Interviewer: What is the target?

Designer: An archaeal protein of the proteasome assembly chaperone family, possibly just one domain of it.

Interviewer: Here is its sequence: MLEASIERGDVRHKASMLLMDNAVLVLFYEEPMRIGTLAFSTPGLRGGATTSSVLLGGKYLIAARALAERAAALFNRMSLVSLNTRLSEGEALRLYSQLLDKVRGEGKSVDLSREKLEVKDESGHDGQDRGRQG

And the starting binder, a nanobody: QVQLQESGGGLVQPGGSLRLSCAASGSISRIDRMGWYRQAPGKQREQVATIINGDITYYADSVKGRFTISRDNAKNTVYLQMNSLKPEDTAVYYCNALKYISVKSSYDSWGQGTQVTVSS

Co-folded model of the target and the binder:
Amino acid sequence: MLEASIERGDVRHKASMLLMDNAVLVLFYEEPMRIGTLAFSTPGLRGGATTSSVLLGGKYLIAARALAERAAALFNRMSLVSLNTRLSEGEALRLYSQLLDKVRGEGKSVDLSREKLEVKDESGHDGQDRGRQG
Amino acid sequence: QVQLQESGGGLVQPGGSLRLSCAASGSISRIDRMGWYRQAPGKQREQVATIINGDITYYADSVKGRFTISRDNAKNTVYLQMNSLKPEDTAVYYCNALKYISVKSSYDSWGQGTQVTVSS
């Protein structure tokens, strides 16, 4: 699970993301990790109407639906978004949009590191074998 | 009861630019999301560019870096600046405005669409 955080005042705001083949799950929270308002979205549909909904909770209707739609669009997958915060709805939407971008960037960085490791085995100098001195 | 009027479409050569406008009128006390969608013949309508809360933007990967969405709140108008146009950008472009109403429902409005054709 990939994570990112932003500090605001005395509060650390976190996103934890699980990217699956057909879906993305993003948990937005202030520590400790808790489920809050849960929203679902699909990526762009024929007809163009919104396909997001809140599945659990009664607060943060706008922020949760908007964040789920953004996640679905950014990852081209179904999305589930949990939003557990004391922020106002507007602040949550702004800050957690930034967190979503940040945690997406962490996924790209990990992928690049893995690619570098895969090209690595070319040295006849395993030369640390060179502990052999005769 | 939001009404949307698109303008700015047309025929342009590859590499060219167009600027689409979408003016909103009617009962527009709060619009949560505005955006542009496009539909090429035989394809599903797809999201192109979205602006939420007047300032939070995101784009389809195929247009990122070439298209810019912006909103003029004083005129209740959203713009799509389209640069470096390619033949695959040919489509009818639709403006959408949406207000979230409840846990599942939204009130949204669509424009009539404006044709963008990119060809030599």

Numbering runs sequentially along each chain, not by an antibody scheme. Where is the site?

Designer: It covers target helices bearing Ile62, Arg65, Glu69, Leu93 and Arg94, a strand ending at Val54, and a loop around Ala49. All structures and outcomes here are computed, so experiments might show something different.

Interviewer: Call the best design so far the reference. Is swapping the binder's Arg33 to Thr expected to increase affinity?

Designer: No, a large decrease is expected. Arg33, in CDR1, forms a salt bridge with the target's Glu69. Threonine is short and uncharged, and the mutant has no reliable pose, suggesting that this charge pair anchors the binder.

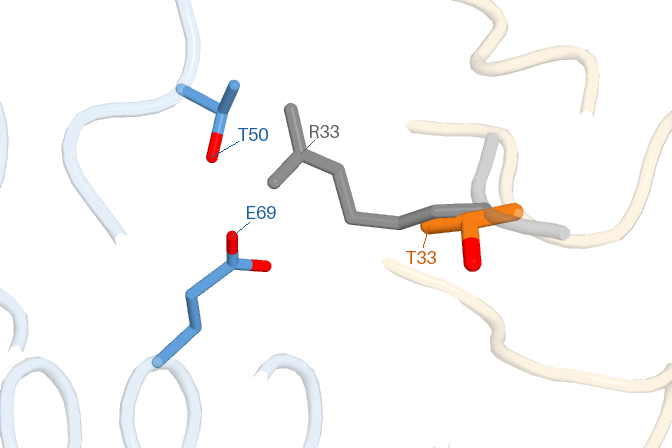
Arg33 to Thr overlaid on the reference pose, with the old side chain gray, the new one orange, and target Thr50 and Glu69 blue. Throughout, dashed lines are the polar contacts of just the one model drawn; the discussion ignores those that don't recur across predictions.

Interviewer: Does Tyr100 to Asn improve binding?

Designer: No, predicted binding is far worse. This CDR3 tyrosine rests against the target's Ile62, Arg65 and Glu69 and hydrogen-bonds to Glu69. Asparagine probably cannot cover that surface, and no convincing pose emerges.

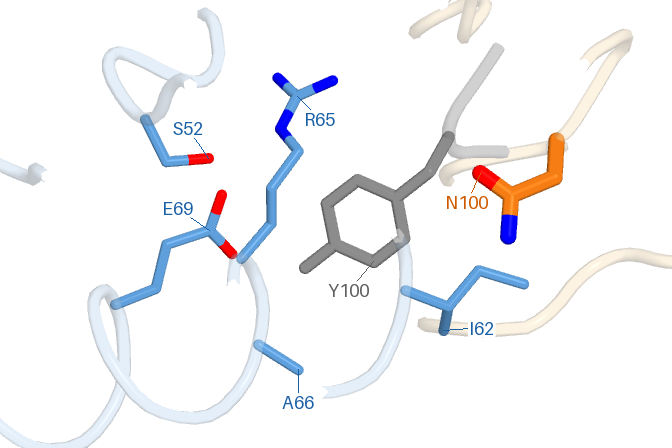
Tyr100 to Asn overlaid on the reference pose, with target Ile62, Arg65 and Glu69.

Interviewer: Where does a mutant with Asn53 to Tyr and Ser102 to Met land relative to the reference?

Designer: Below it, by prediction. Position 53, in CDR2, trades the target's Leu93 for Ile62, while Met102 keeps a backbone hydrogen bond to target Arg65. The binder shifts, and its Asp55 loses a salt bridge to target Arg94. That may be the cost, though neither swap is isolated.

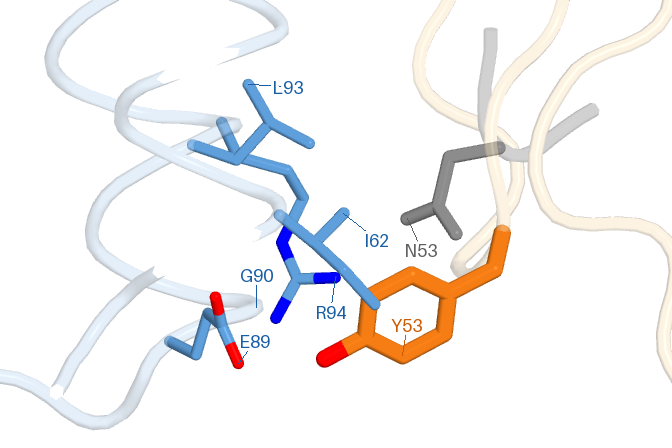
Asn53 to Tyr, with target Ile62, Leu93 and Arg94.

Interviewer: Do Lys104 to Asp and Ser106 to Gln strengthen binding?

Designer: No, modelled binding gets much weaker. In the reference, Lys104 touches target Ser53, and both its backbone and Ser106 hydrogen-bond to target Arg65. The mutant finds no dependable pose. Reversed charge or added bulk could be disturbing CDR3.

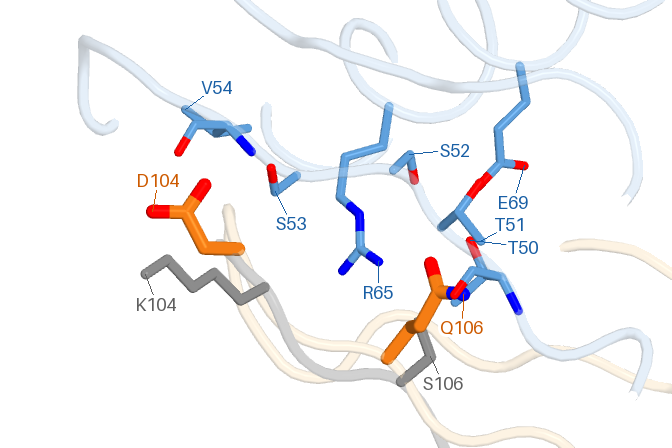
Lys104 to Asp and Ser106 to Gln overlaid on the reference pose, with target Ser53 and Arg65.

Interviewer: Do Ile56 to Gln and Lys104 to Tyr make the association less stable?

Designer: Yes, it is predicted to be far less stable. Ile56, in CDR2, lies against the target's Leu93 and Arg94, where a polar amide may fit poorly. But the pose is uncertain, and the tyrosine could also be responsible.

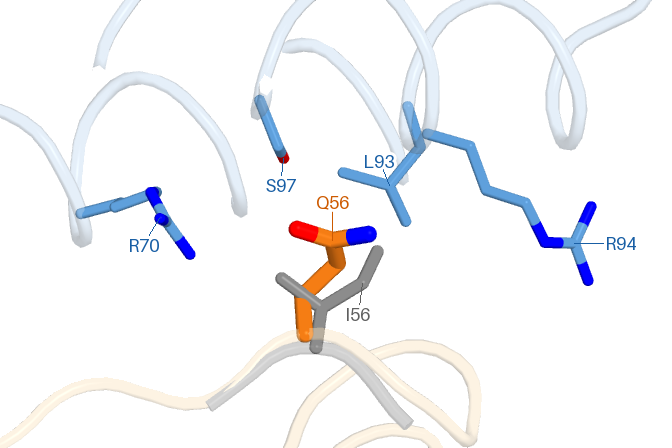
Ile56 to Gln overlaid on the reference pose, with target Leu93 and Arg94.

Interviewer: Are Tyr100 to Leu and Val103 to Gln tolerated without loss of affinity?

Designer: No, a large loss is computed, with no trustworthy pose. Leucine cannot make the tyrosine's hydrogen bond to target Glu69. Val103 pairs backbones with the target's Val54 and nestles against it, which glutamine may do less well.

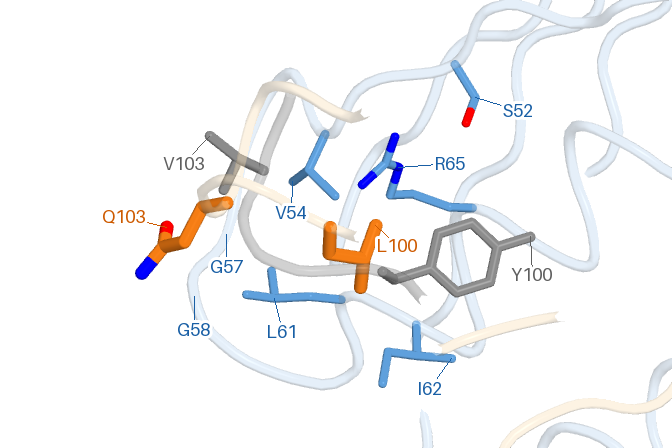
Tyr100 to Leu and Val103 to Gln, with target Val54, Ile62 and Arg65.

Interviewer: Are Asp55 to Val and Tyr100 to Asp expected to increase affinity?

Designer: No, a steep decrease is expected. Valine cannot form a salt bridge with target Arg94, and aspartate replaces the ring with a negative charge near target Glu69. Either might explain why the pose becomes unreliable.

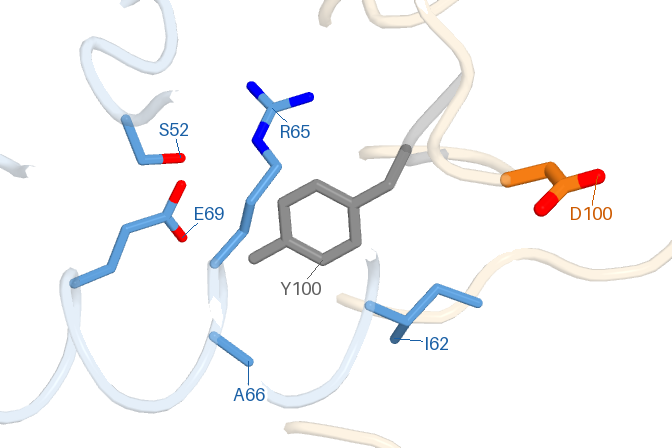
Tyr100 to Asp overlaid on the reference pose, with target Arg65 and Glu69.

Interviewer: Do Ile52 to Phe and Tyr100 to Arg improve binding?

Designer: No, predicted binding is much worse, and the placement is unclear. Ile52, in CDR2, fits against the target's Ala66 and Leu93, where a ring might be cramped. Arginine could pair with target Glu69, but would also neighbour target Arg65.

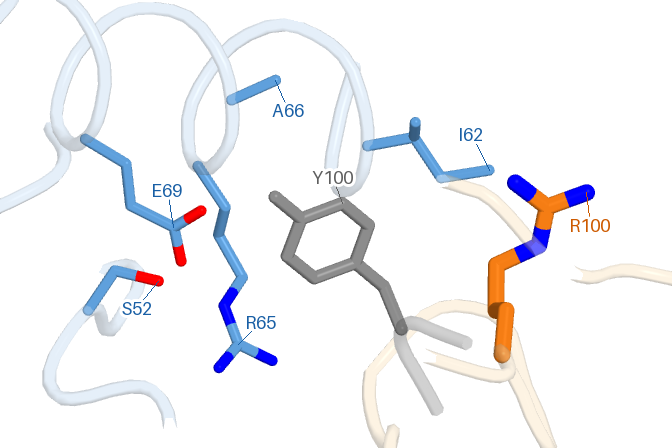
Tyr100 to Arg overlaid on the reference pose, with target Arg65, Ala66 and Glu69.

Interviewer: Where does Asp108 to Phe land?

Designer: Above the reference in the predictions, so this mutant takes its place. In CDR3, Asp108 only grazes target Ala49, and Phe108 makes no consistent contact. The binder's Val103 gains target Leu61, while Leu98 loses target Thr50 and Lys104 loses its backbone bond to target Arg65. These contacts don't explain the gain.

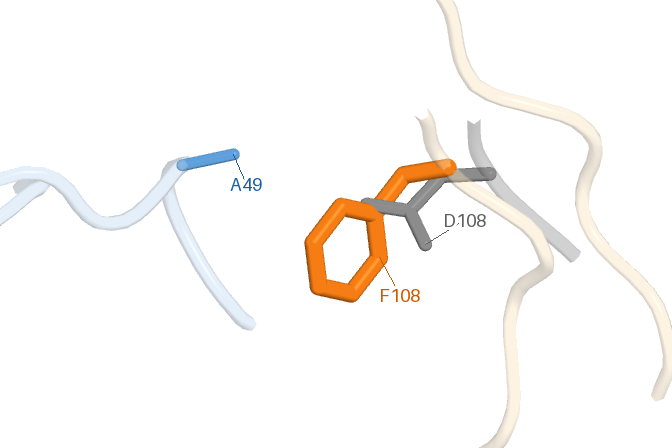
Asp108 to Phe, with target Ala49.

Interviewer: Does Asp55 to Asn strengthen binding?

Designer: No, modelled binding gets weaker. Asparagine is similar in shape but neutral, and the salt bridge to target Arg94 disappears with nothing in its place. The binder's Tyr58 also loses touch with target Ala73. The negative charge seems to be what counts.

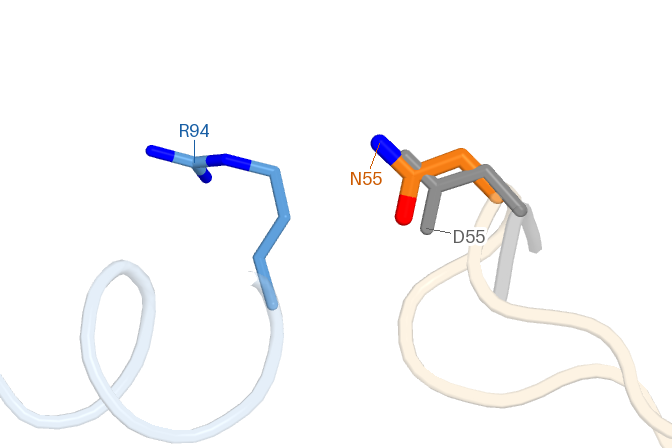
Asp55 to Asn, with target Arg94.

Interviewer: Does Tyr100 to Ser make the association less stable?

Designer: Yes, much less stable by prediction, with no credible pose. Serine keeps a hydroxyl, but lacks the ring that spans the target's Ile62, Arg65, Ala66 and Glu69. A hydroxyl without that reach and surface appears insufficient.

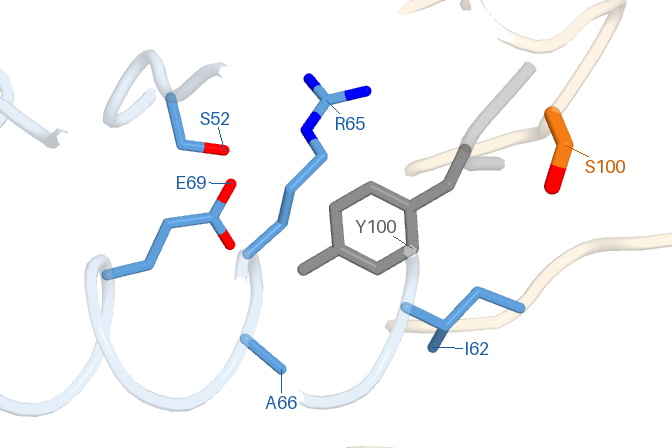
Tyr100 to Ser overlaid on the reference pose, with target Ile62, Arg65, Ala66 and Glu69.

Interviewer: Are Ile31 to Phe and Ser106 to Ala tolerated without loss of affinity?

Designer: Yes, and predicted affinity even improves, making this the reference. Position 31, in CDR1, has no lasting target contact either way. Ala106 gives up the hydrogen bond to target Arg65 and just brushes Thr50.

The binder also shifts. Its Asp32 meets target Ile62, its Arg33 hydrogen-bonds to the backbone of target Ala49, and its framework Tyr37 meets target Leu45, while contacts with target Gly47 and a bond to target Arg70 go. The new fit may explain the gain, but neither swap can be credited alone.

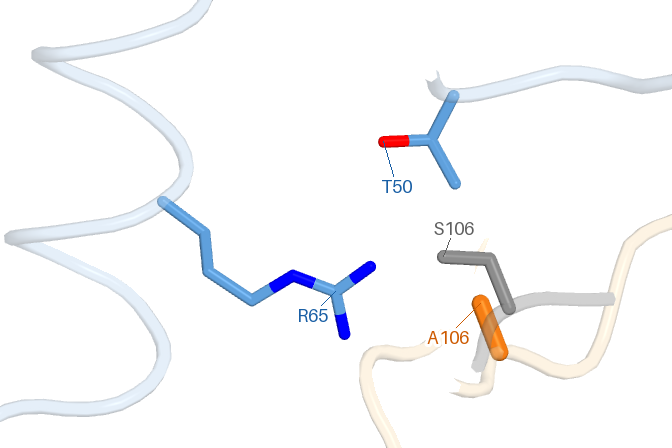
Ser106 to Ala, with target Thr50 and Arg65.

Interviewer: Is Asp32 to Glu expected to increase affinity?

Designer: No, a large decrease is expected. Glutamate still touches target Ile62, but the binder moves, and its Arg33, Leu98 and Phe108 lose contacts with the target loop at Gly48 and Ala49. One extra methylene may be enough to unseat it.

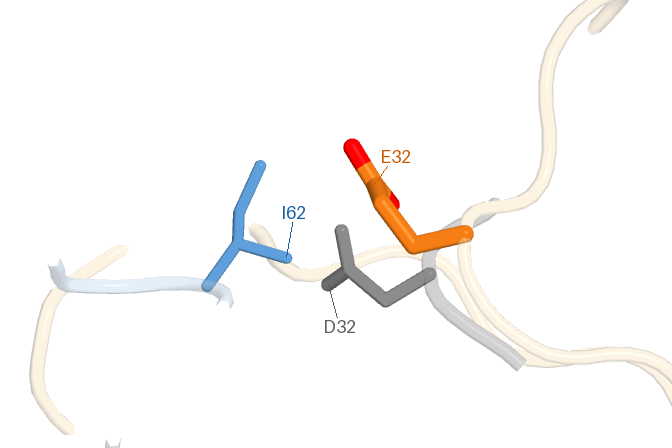
Asp32 to Glu, with the old binder overlaid on the new pose, beside target Ile62.

Interviewer: Do Lys104 to Phe and Phe108 to Asn improve binding?

Designer: No, they make predicted binding far worse. Position 104 only skims the target with either residue. Phe108 now lies against the target's Gly48 and Ala49, whereas asparagine hardly reaches Ala49, and the pose shifts. Losing that ring is a plausible cause, though it isn't isolated.

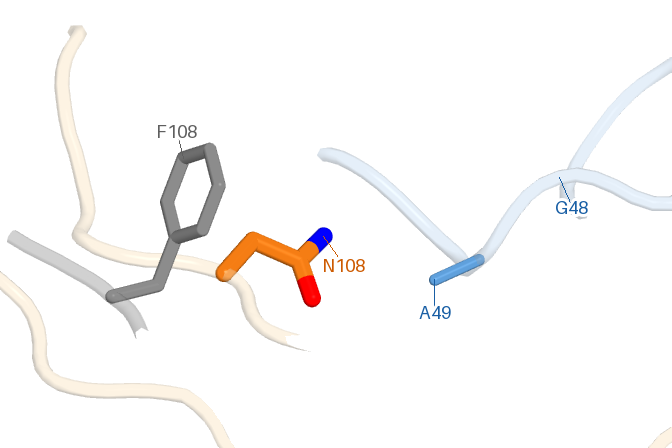
Phe108 to Asn, with target Gly48 and Ala49.

Interviewer: Where does Leu98 to Ala land?

Designer: Far below the reference, as modelled. Leu98, in CDR3, presses on the target's Ala49 and Thr50, and alanine falls short of both. The binder moves, and its framework Tyr37 and Arg45 come away from target Leu45. Leucine's bulk probably steadies this side of the interface.

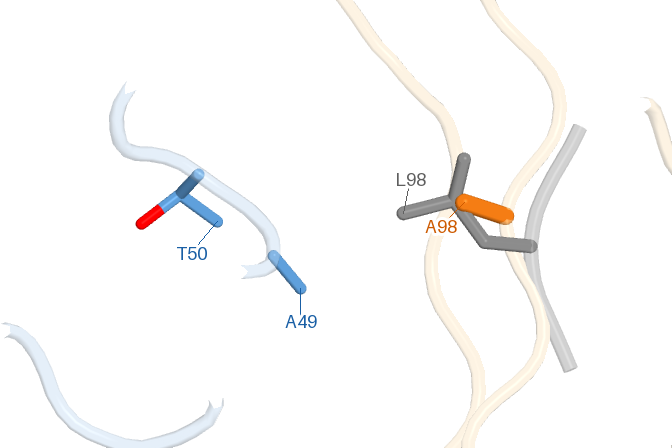
Leu98 to Ala, with target Ala49 and Thr50.

Interviewer: Does Val103 to Phe strengthen binding?

Designer: No, computed binding gets weaker. Phenylalanine keeps the backbone pairing and packing with target Val54 and adds Gly58, but the pose shifts. The extra contact may not repay the cost of accommodating a ring.

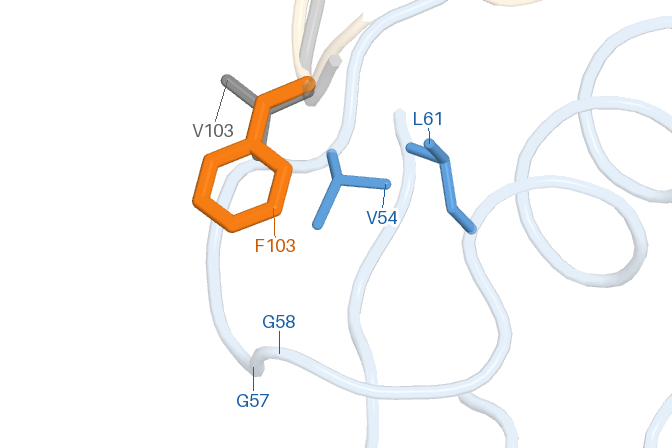
Val103 to Phe, with target Val54 and Gly58.

Interviewer: Do Lys104 to Asp and Phe108 to Val make the association less stable?

Designer: Yes, predicted stability falls. Position 104 stays peripheral, while valine loses the ring's contact with target Gly48 and Ala49. The binder's Asp61 gains a salt bridge to target Lys108, apparently without compensating. Again the missing ring is a likely but unproven cause.

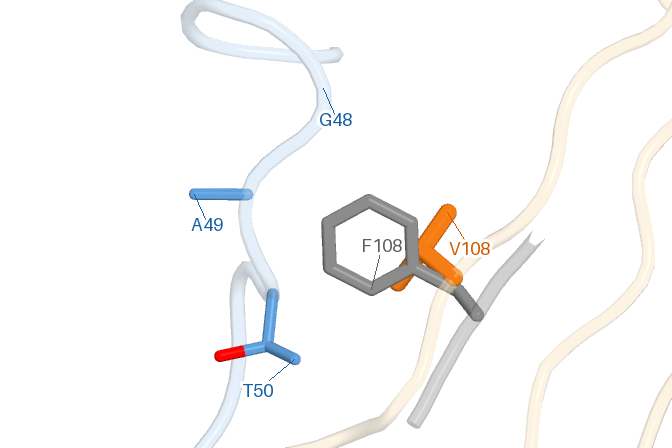
Phe108 to Val, with target Gly48, Ala49 and Thr50.

Interviewer: Which design is best overall?

Designer: The one carrying Ile31 to Phe, Ser106 to Ala and Asp108 to Phe. It is predicted to be far better than the start, with a confidently modelled interface.

Its sequence is: QVQLQESGGGLVQPGGSLRLSCAASGSISRFDRMGWYRQAPGKQREQVATIINGDITYYADSVKGRFTISRDNAKNTVYLQMNSLKPEDTAVYYCNALKYISVKSAYFSWGQGTQVTVSS

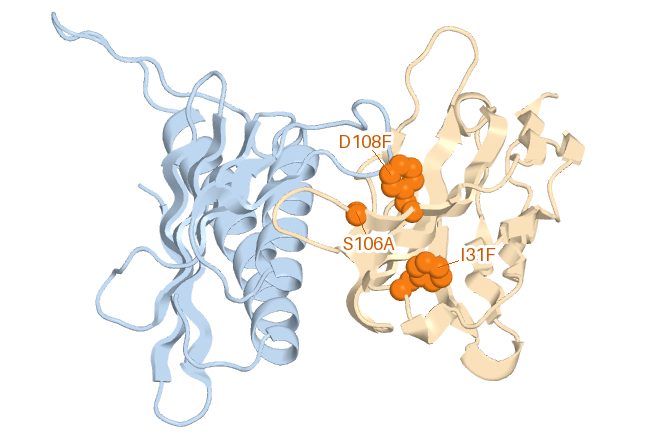
The final complex, with the target pale blue, the binder pale orange and the changed side chains as orange spheres.

Interviewer: What does this target want from a binder?

Designer: The predictions favor complementary charges, with the binder's Arg33 facing target Glu69 and its Asp55 facing target Arg94. They favor tyrosine at 100, covering the helix around Arg65 and hydrogen-bonding to Glu69. Compact hydrophobic residues suit the rest: Val103 against the target's strand and, on less direct evidence, Ile52 and Ile56 against target Leu93. The target loop around Ala49 seems to want larger nonpolar groups, Leu98 and probably Phe108.

They disfavor neutralizing either salt bridge, replacing Tyr100, shrinking Leu98, lengthening Asp32 or putting a ring at 103. Phe31 and Ala106 are favored as a pair, apparently through how the whole binder sits.